# Design review: a nanobody against a thioesterase domain

A glutamate, carrying its negative charge on a helix right beside a lysine, marks the site examined here. The target was a thioesterase domain-containing protein, and the site spanned short helices, glycine-containing loops and a stretch of strand. The binder was a nanobody (VHH). Nothing here was made or tested, and all structures and binding effects are predictions.

Target sequence: MSSPKFSQAAEQLMQLRGLGPLAEKMGIQILELSAERAVATMPVEGNTQPLGVLHGGAHVVLGESLGSFAANVWAHPDKFAVGIEVNASHSKSVTSGTVTAVCTALNLGKTLATHEIVISDESGRRLSTVRITNFLKEKKS

Starting nanobody: QVQLVESGGGLVQAEGSLRLSCLVSGDISFSGSVGWYRQAPGKQREFVARIESDGIIDYADSVRGRFTISKDNSKKTLYLQMGSLQPEDTAVYYCRLHYFREYWGQGTQVTVSS

Modelled complex:
């Protein structure tokens, strides 16, 4: 694969800001970012629920973060993305290691952007499926 | 490319002081979480100090009150002022930036003699 991991629009957005304190506290790292595809990781350690498995809400934060950045890449520079709906179906649990999220665009429109995020463990087992819809707003000049 | 380069390490006597610097280069705004970690021989890398992207500062208990983390956004430089140094502070000190992903420097040696 000779394609850059970060699109030109993604690199422009990265110049303007980081992930924000929530994603940073959760250890989320973005490895690839474009409007149509993004990849991120998140450690299980520090993100567990009381019984020691990765918190279901952590999947949602990871998916929303990744999908929102991808939507913002699509919207940049004239618009920005506002998340209006996120859902998740958690299918398997994990207790250690690092999870990988792969975000793909389902629809990149003028008004709405929709992404699906599949989160897997180190062995490739699907743990969760997240979907996010972003509303695309004009930036004020 | 983002690169982190630490400097300011060296040999110092106990109760001495050192100031570490970490220059962040690359085409970024220096807006992520930044921090210092250290690794003593035969031990795991451990947290020392951090400035979160929202400005909250945190220290490991072992250095609280002796070390001060700061940064200069215009120079894209992170600092660690180390005071009241003790032999147990001997380690390689690493700069870390968590922007969109985690970036680490190559480390600078700090050696505190008794």

Residues are numbered sequentially along each chain, without an antibody numbering scheme. Each round mutated the reference, meaning the best design so far, and was compared with it. The first reference was the starting nanobody, which could not be placed reliably on the target.

## 1. Position 99 in CDR3

The first round put phenylalanine in place of the binder's Tyr99, which had no dependable contacts. The mutation rendered the binder less potent in predicted binding. The variant could not be placed either, so no contact explained the cost of removing the hydroxyl.

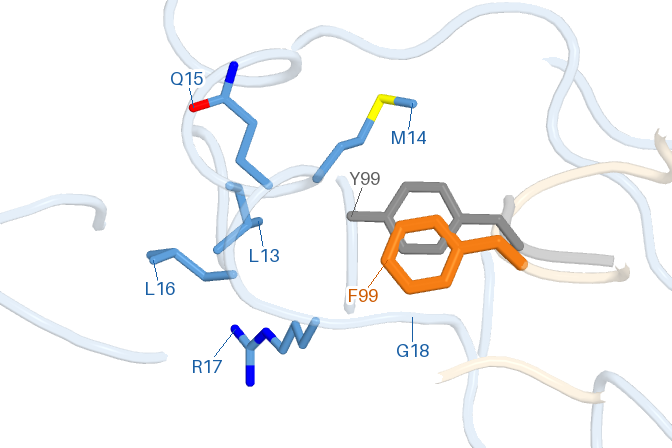
Phenylalanine in place of binder Tyr99 near target Leu13 to Gly18, with the old side chain gray, the new one orange and target residues blue. These views use one predicted model apiece and draw its polar contacts as dashes; the text follows the consensus of the predictions, so the two can differ.

## 2. Positions 28 and 101 in CDR1 and CDR3

Valines went in place of the binder's Ile28 and Arg101, neither of which had known partners. With this pair, predicted binding weakened. The pose remained uncertain, and the two effects could not be separated.

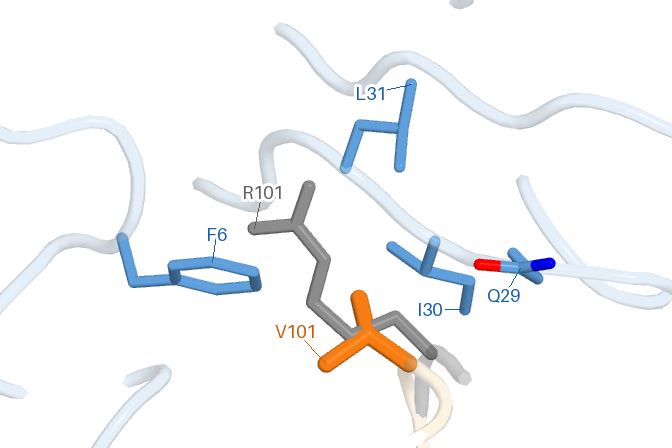
Valine in place of binder Arg101, with target Phe6, Gln29, Ile30 and Leu31.

## 3. Position 53 in CDR2

Glutamate went in place of the binder's Ser53, whose contacts were likewise undefined. The computed outcome was a loss of binding. The longer, charged side chain brought no reliable pose from which to read a cause, and the starting nanobody remained the reference.

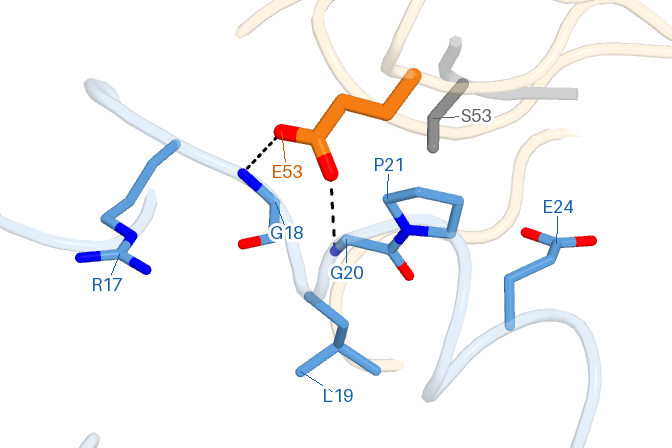
Glutamate in place of binder Ser53, with target Arg17 to Pro21 and Glu24.

## 4. Position 34 in CDR1

Methionine went in place of the binder's Val34, another residue with no established partner. In the model, this appeared to leave the binder better at binding, and the mutation was carried forward.

The nanobody now had a defined pose, although Met34 made no consistent contact with the target. This position usually points into a nanobody's core, so the longer hydrophobic side chain may have helped by supporting the binding loops from beneath.

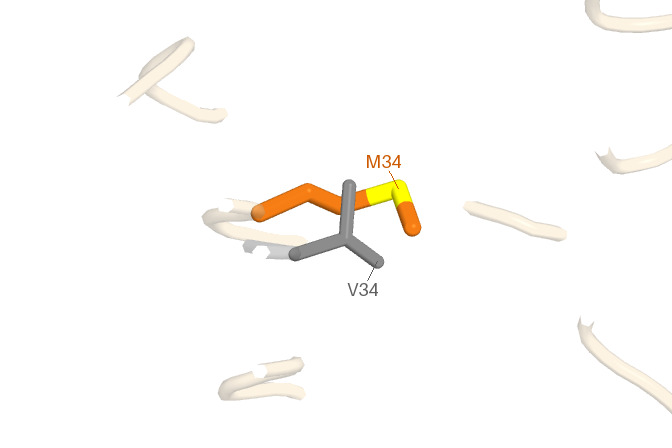
Methionine in place of binder Val34, with no target residue close enough to be drawn.

## 5. Position 54 in CDR2

Tyrosine went in place of the binder's Asp54, which had rested against target Pro21. The mutation made for a much worse predicted binder, and the pose became unreliable. Aromatic rings often sit well on proline, but this one may have been too bulky, or the aspartate may have been needed to shape the CDR2 turn.

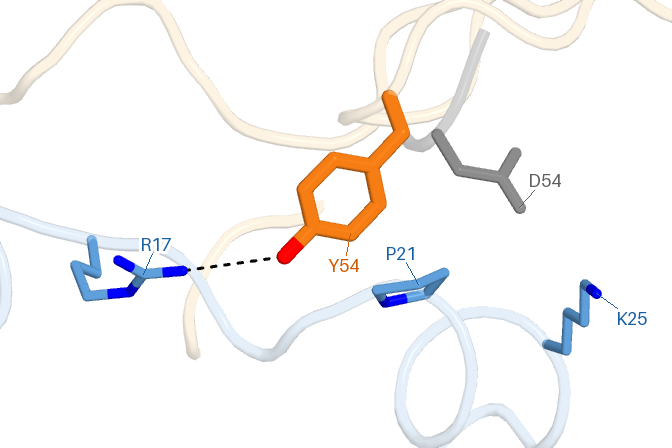
Tyrosine in place of binder Asp54, with target Arg17, Pro21 and Lys25.

## 6. Positions 98 and 101 in CDR3

This round combined tyrosine in place of the binder's His98 with valine in place of its Arg101. The histidine had lain against target Glu24 and Gly27 and hydrogen-bonded to the backbone of Ile28, while the arginine had touched target Gln29.

The prediction pointed to a probably worse binder, with no dependable pose. Tyrosine may have been unable to reproduce the histidine's close backbone bond, but neither mutation was isolated.

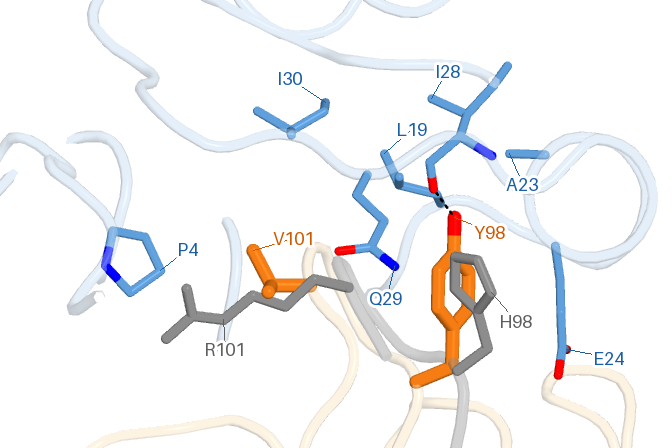
Tyrosine in place of binder His98 and valine in place of Arg101, with target residues including Glu24, Ile28, Gln29 and Ile30.

## 7. Positions 53 and 99 in CDR2 and CDR3

Valine went in place of the binder's Ser53, and tryptophan in place of its Tyr99. The serine had hydrogen-bonded to target Glu24. The tyrosine had bonded to the backbone of target Met14 and Arg17 while lying against Arg17 and Gly18.

Together they rendered the binder far less potent in predicted binding, and its placement became uncertain. Valine has no hydroxyl to offer the glutamate, and tryptophan may have crowded the target's loop. Either could have been responsible.

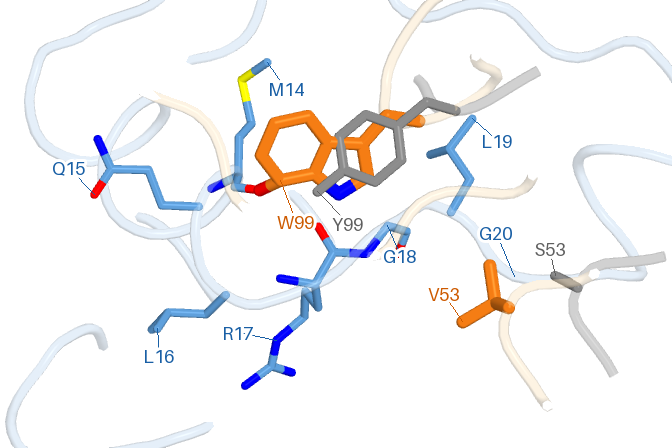
Tryptophan in place of binder Tyr99 and valine in place of Ser53, with target Met14 to Gly20.

## 8. Position 99 in CDR3

Phenylalanine went in place of the binder's Tyr99 again, now with Met34 present. At stake were the tyrosine's hydrogen bonds to the backbone of target Met14 and Arg17. With this mutation, predicted binding improved, and the variant became the reference.

Phe99 sat against target Met14, Arg17 and Gly18. The binder's Ser29 gained a backbone-to-backbone hydrogen bond with target Met14, a bond to the backbone of Arg17 and contact with Leu16. Removing the hydroxyl plausibly freed that backbone for Ser29. The same mutation had scored as a setback in round 1, so its value apparently depended on Met34 and the pose that came with it.

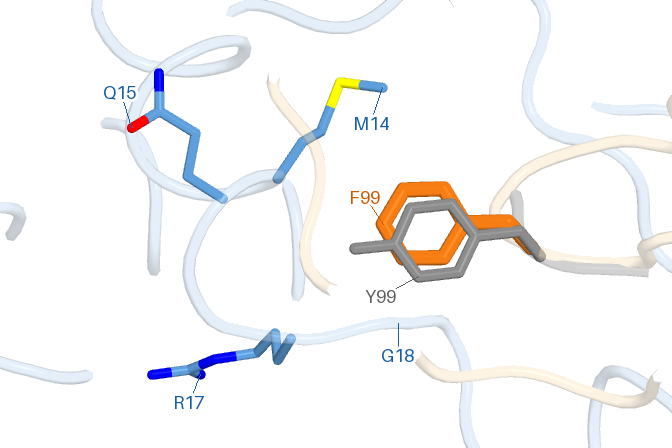
Phenylalanine in place of binder Tyr99, with target Met14, Gln15, Arg17 and Gly18.

## 9. Position 99 in CDR3

Leucine went in place of the binder's Phe99, whose ring had covered target Met14, Arg17 and Gly18. The modelled outcome was a loss of binding.

Leu99 touched target Gln15 and Gly18, and the pose shifted. The binder's Ser29 moved its backbone bond from target Met14 to Gln15 and lost Leu16, while binder Asp27 and Ile28 formed new contacts with Gln15. A branched side chain probably held this loop in register less well than a flat ring.

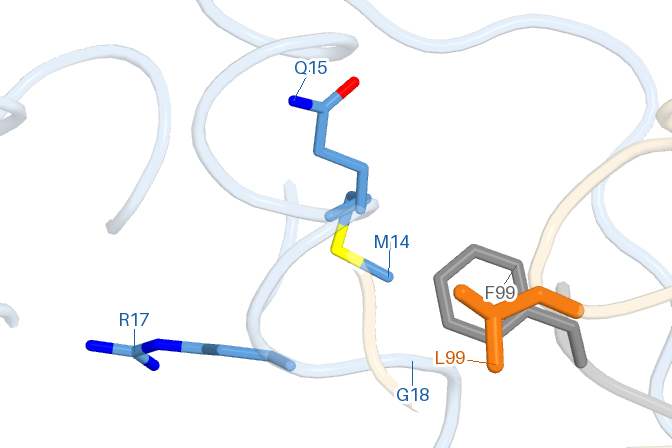
Leucine in place of binder Phe99, with target Met14, Gln15, Arg17 and Gly18.

## 10. Position 29 in CDR1

Arginine went in place of the binder's Ser29, which had hydrogen-bonded to the backbone of target Met14 and Arg17 and nestled against Gln15 and Leu16. In the model, this appeared to leave the binder far worse at binding. No trustworthy pose remained. Arginine was probably too long for a position so close to the target's main chain.

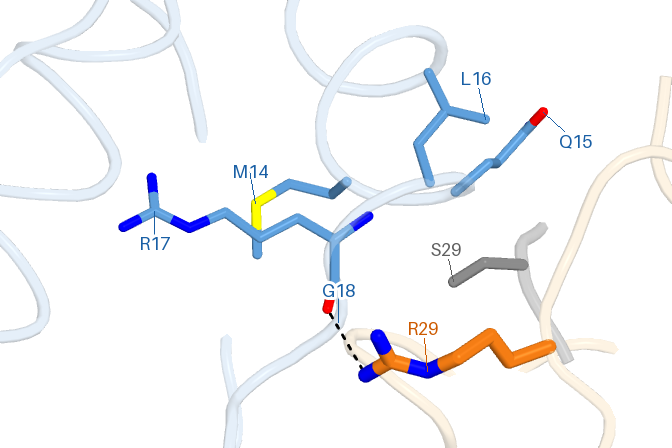
Arginine in place of binder Ser29, with target Met14 to Gly18.

## 11. Position 32 in CDR1

Serine went in place of the binder's Gly32, which had only grazed target Glu24. This made for a much worse predicted binder that could no longer be placed with confidence. So light a contact did not explain the result. The loop may have needed a backbone conformation that glycine adopts easily, or had no room for a side chain.

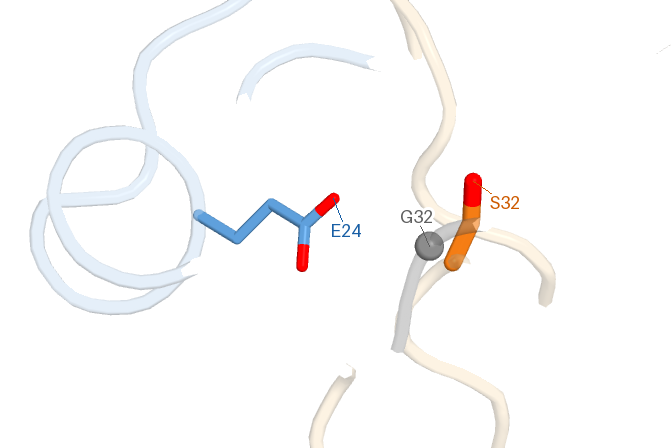
Serine in place of binder Gly32, with target Glu24.

## 12. Position 102 in CDR3

Isoleucine went in place of the binder's Glu102, which had just brushed target Gln29. The prediction indicated what was probably a far better binder, and the mutation was kept.

Ile102 lay against target Gln29 and hydrogen-bonded to it through its own backbone. The binder's Arg101 moved from target Gln29 to Leu31, and its Glu52 gained a salt bridge with target Lys25, although its Asp27 eased away from Gln15. Isoleucine favors an extended backbone, which may have helped CDR3 align with the target's strand.

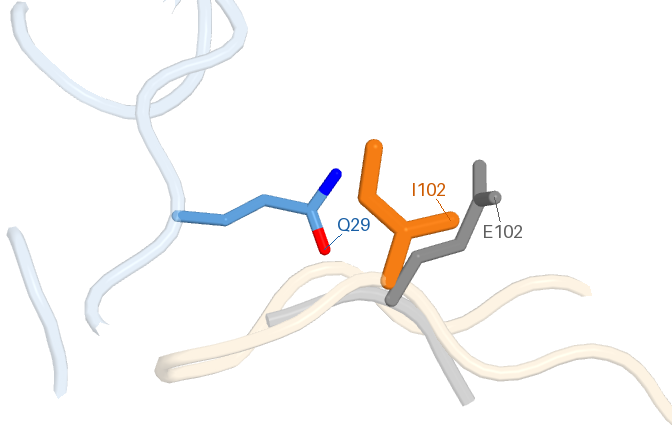
Isoleucine in place of binder Glu102, with target Gln29.

## 13. Position 52 in CDR2

Leucine went in place of the binder's Glu52, the salt-bridge partner of target Lys25. The mutation rendered the binder less potent in predicted binding.

Leu52 still touched the lysine but could not pair with its charge. The binder's Ser53 gained a backbone bond to target Glu24, while its Ser29 lost its bonds to target Met14 and its contact with Gln15. The salt bridge may therefore have helped steady the wider interface.

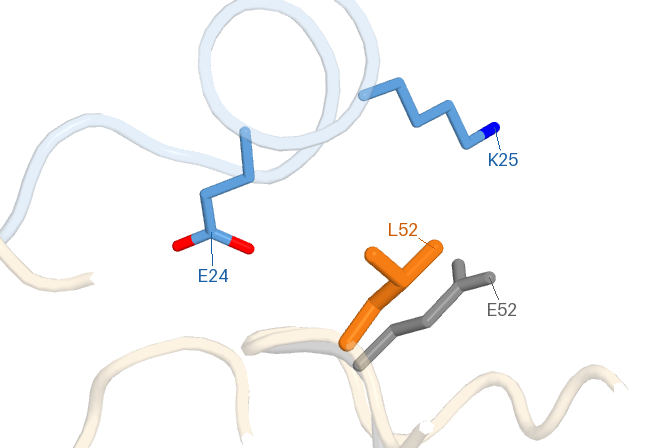
Leucine in place of binder Glu52, with target Glu24 and Lys25.

## 14. Position 31 in CDR1

Threonine went in place of the binder's Ser31, which had hydrogen-bonded to the backbone of target Gly18. With this mutation, predicted binding held steady, and the reference was unchanged. Thr31 leaned on target Arg17 instead, apparently exchanging a hydrogen bond for a contact of similar worth.

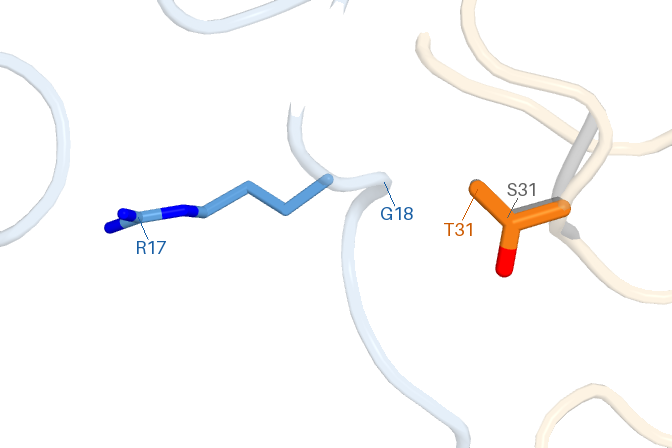
Threonine in place of binder Ser31, with target Arg17 and Gly18.

## 15. Position 99 in CDR3

Aspartate went in place of the binder's Phe99, still seated against target Met14, Arg17 and Gly18. The computed outcome was a large loss of binding.

Asp99 made only glancing contact with target Leu19 and formed no salt bridge with Arg17. The binder's Phe100 picked up target Arg17, but its Ser29 lost its hold on target Met14 and Leu16. As leucine had suggested, this spot seemed to need a broad nonpolar face, and a small charged group was a poorer substitute still.

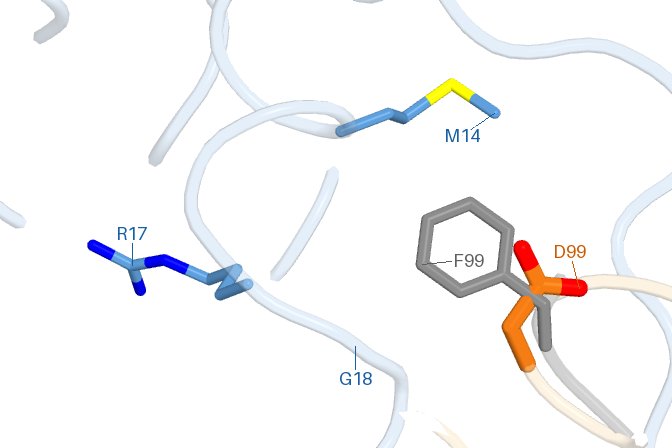
Aspartate in place of binder Phe99, with target Met14, Arg17 and Gly18.

## 16. Position 53 in CDR2

Aspartate went in place of the binder's Ser53, the hydrogen-bond partner of target Glu24. In the model, this appeared to leave the binder much worse at binding, without a reliable pose. A likely reason was that a hydrogen-bond donor had given way to a negative charge facing another negative charge.

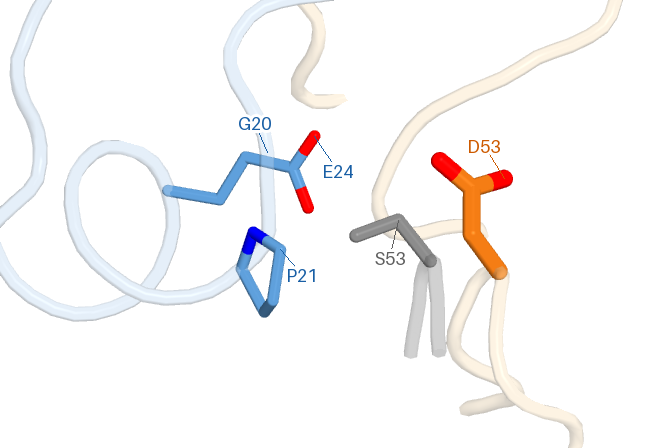
Aspartate in place of binder Ser53, laid onto the reference pose, with target Gly20, Pro21 and Glu24.

## 17. Positions 27 and 101 in CDR1 and CDR3

Asparagine went in place of the binder's Asp27, which had skimmed target Gln15, and valine in place of its Arg101, which had rested on target Leu31. The pair made for a better predicted binder, and both were carried forward.

Asn27 settled against target Gln15, Val101 kept the contact with Leu31, and the binder's Phe100 reached target Leu33. A neutral amide plausibly suited the glutamine, and a strand-favoring valine the leucine. Neither could be credited alone, especially as Val101 had also been part of two unfavorable pairs in earlier backgrounds.

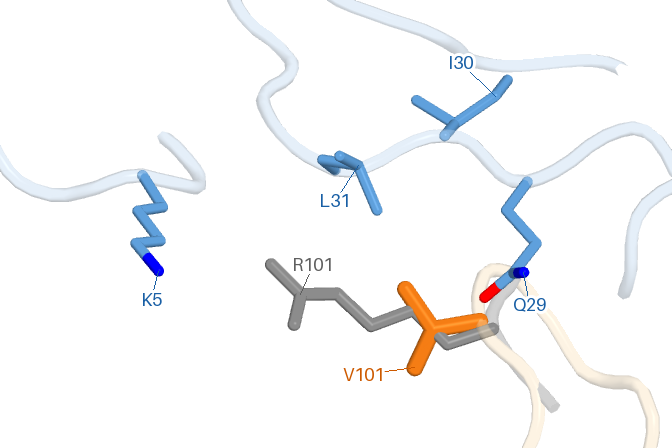
Valine in place of binder Arg101, with target Lys5, Gln29, Ile30 and Leu31.

## 18. Position 53 in CDR2

Arginine went in place of the binder's Ser53, which had kept its hydrogen bond to target Glu24. The prediction was of a probably much worse binder, with no settled pose. A charge complementary to the glutamate was thus not enough. Every design that replaced this serine had fared worse in the model, which suggested a need for both small size and a hydroxyl.

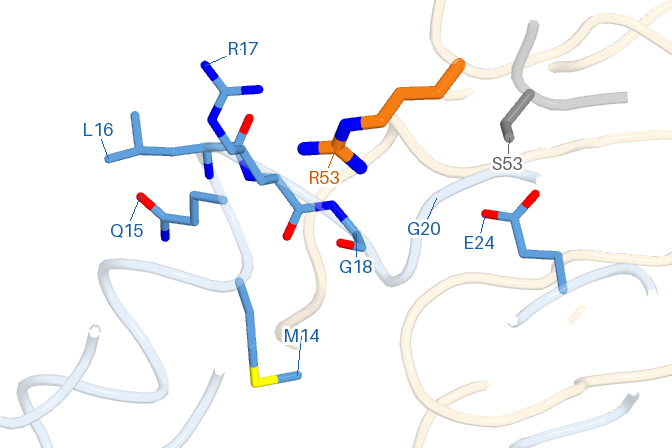
Arginine in place of binder Ser53, with target residues including Arg17, Gly18, Gly20 and Glu24.

## The best design and what the target favored

The best design came from round 17. It carried the new binder residues Asn27, Met34, Phe99, Val101 and Ile102, had a confidently modelled interface, and was predicted to bind far better than the starting nanobody.

Final nanobody: QVQLVESGGGLVQAEGSLRLSCLVSGNISFSGSMGWYRQAPGKQREFVARIESDGIIDYADSVRGRFTISKDNSKKTLYLQMGSLQPEDTAVYYCRLHFFVIYWGQGTQVTVSS

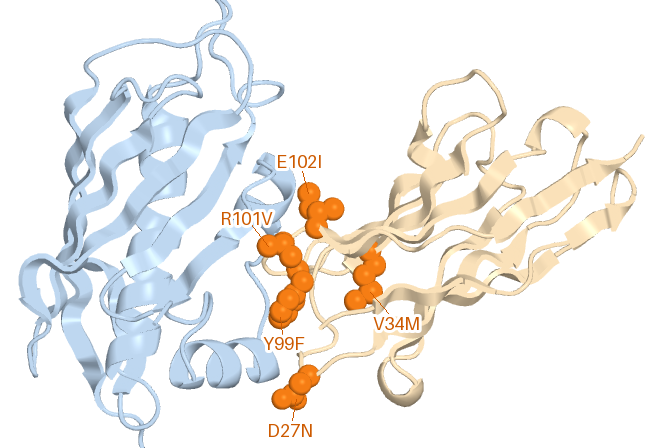
The whole final complex, with the target pale blue, the binder pale orange and side chains that differ from the start as orange spheres.

Along the target's strand, the predictions favored a hydrophobic CDR3 with its backbone free to hydrogen-bond. The binder's Phe100, never varied, sat among target Met14, Gly18, Leu19, Ile30, Leu33 and Phe69 and paired its backbone with Ile30. The branched Val101 and Ile102 met target Leu31 and Gln29, with the clearer evidence behind Ile102. Binder His98 bonded to the backbone of target Ile28.

At target Met14 to Gly18, the predictions favored phenylalanine at binder position 99 and a small serine at 29, with Asn27 beside target Gln15. At target Glu24 and Lys25, they favored serine at binder position 53 and an acid at 52, supported by binder Ser33 on target Glu24 and Asp54 on Pro21. Methionine at binder position 34 appeared to help indirectly, and position 31 tolerated threonine.

The predictions argued against bulk at binder positions 29 and 54, replacing Gly32, either charge at 53, giving up the salt bridge at 52, and exchanging the ring at 99 for a branched or acidic side chain.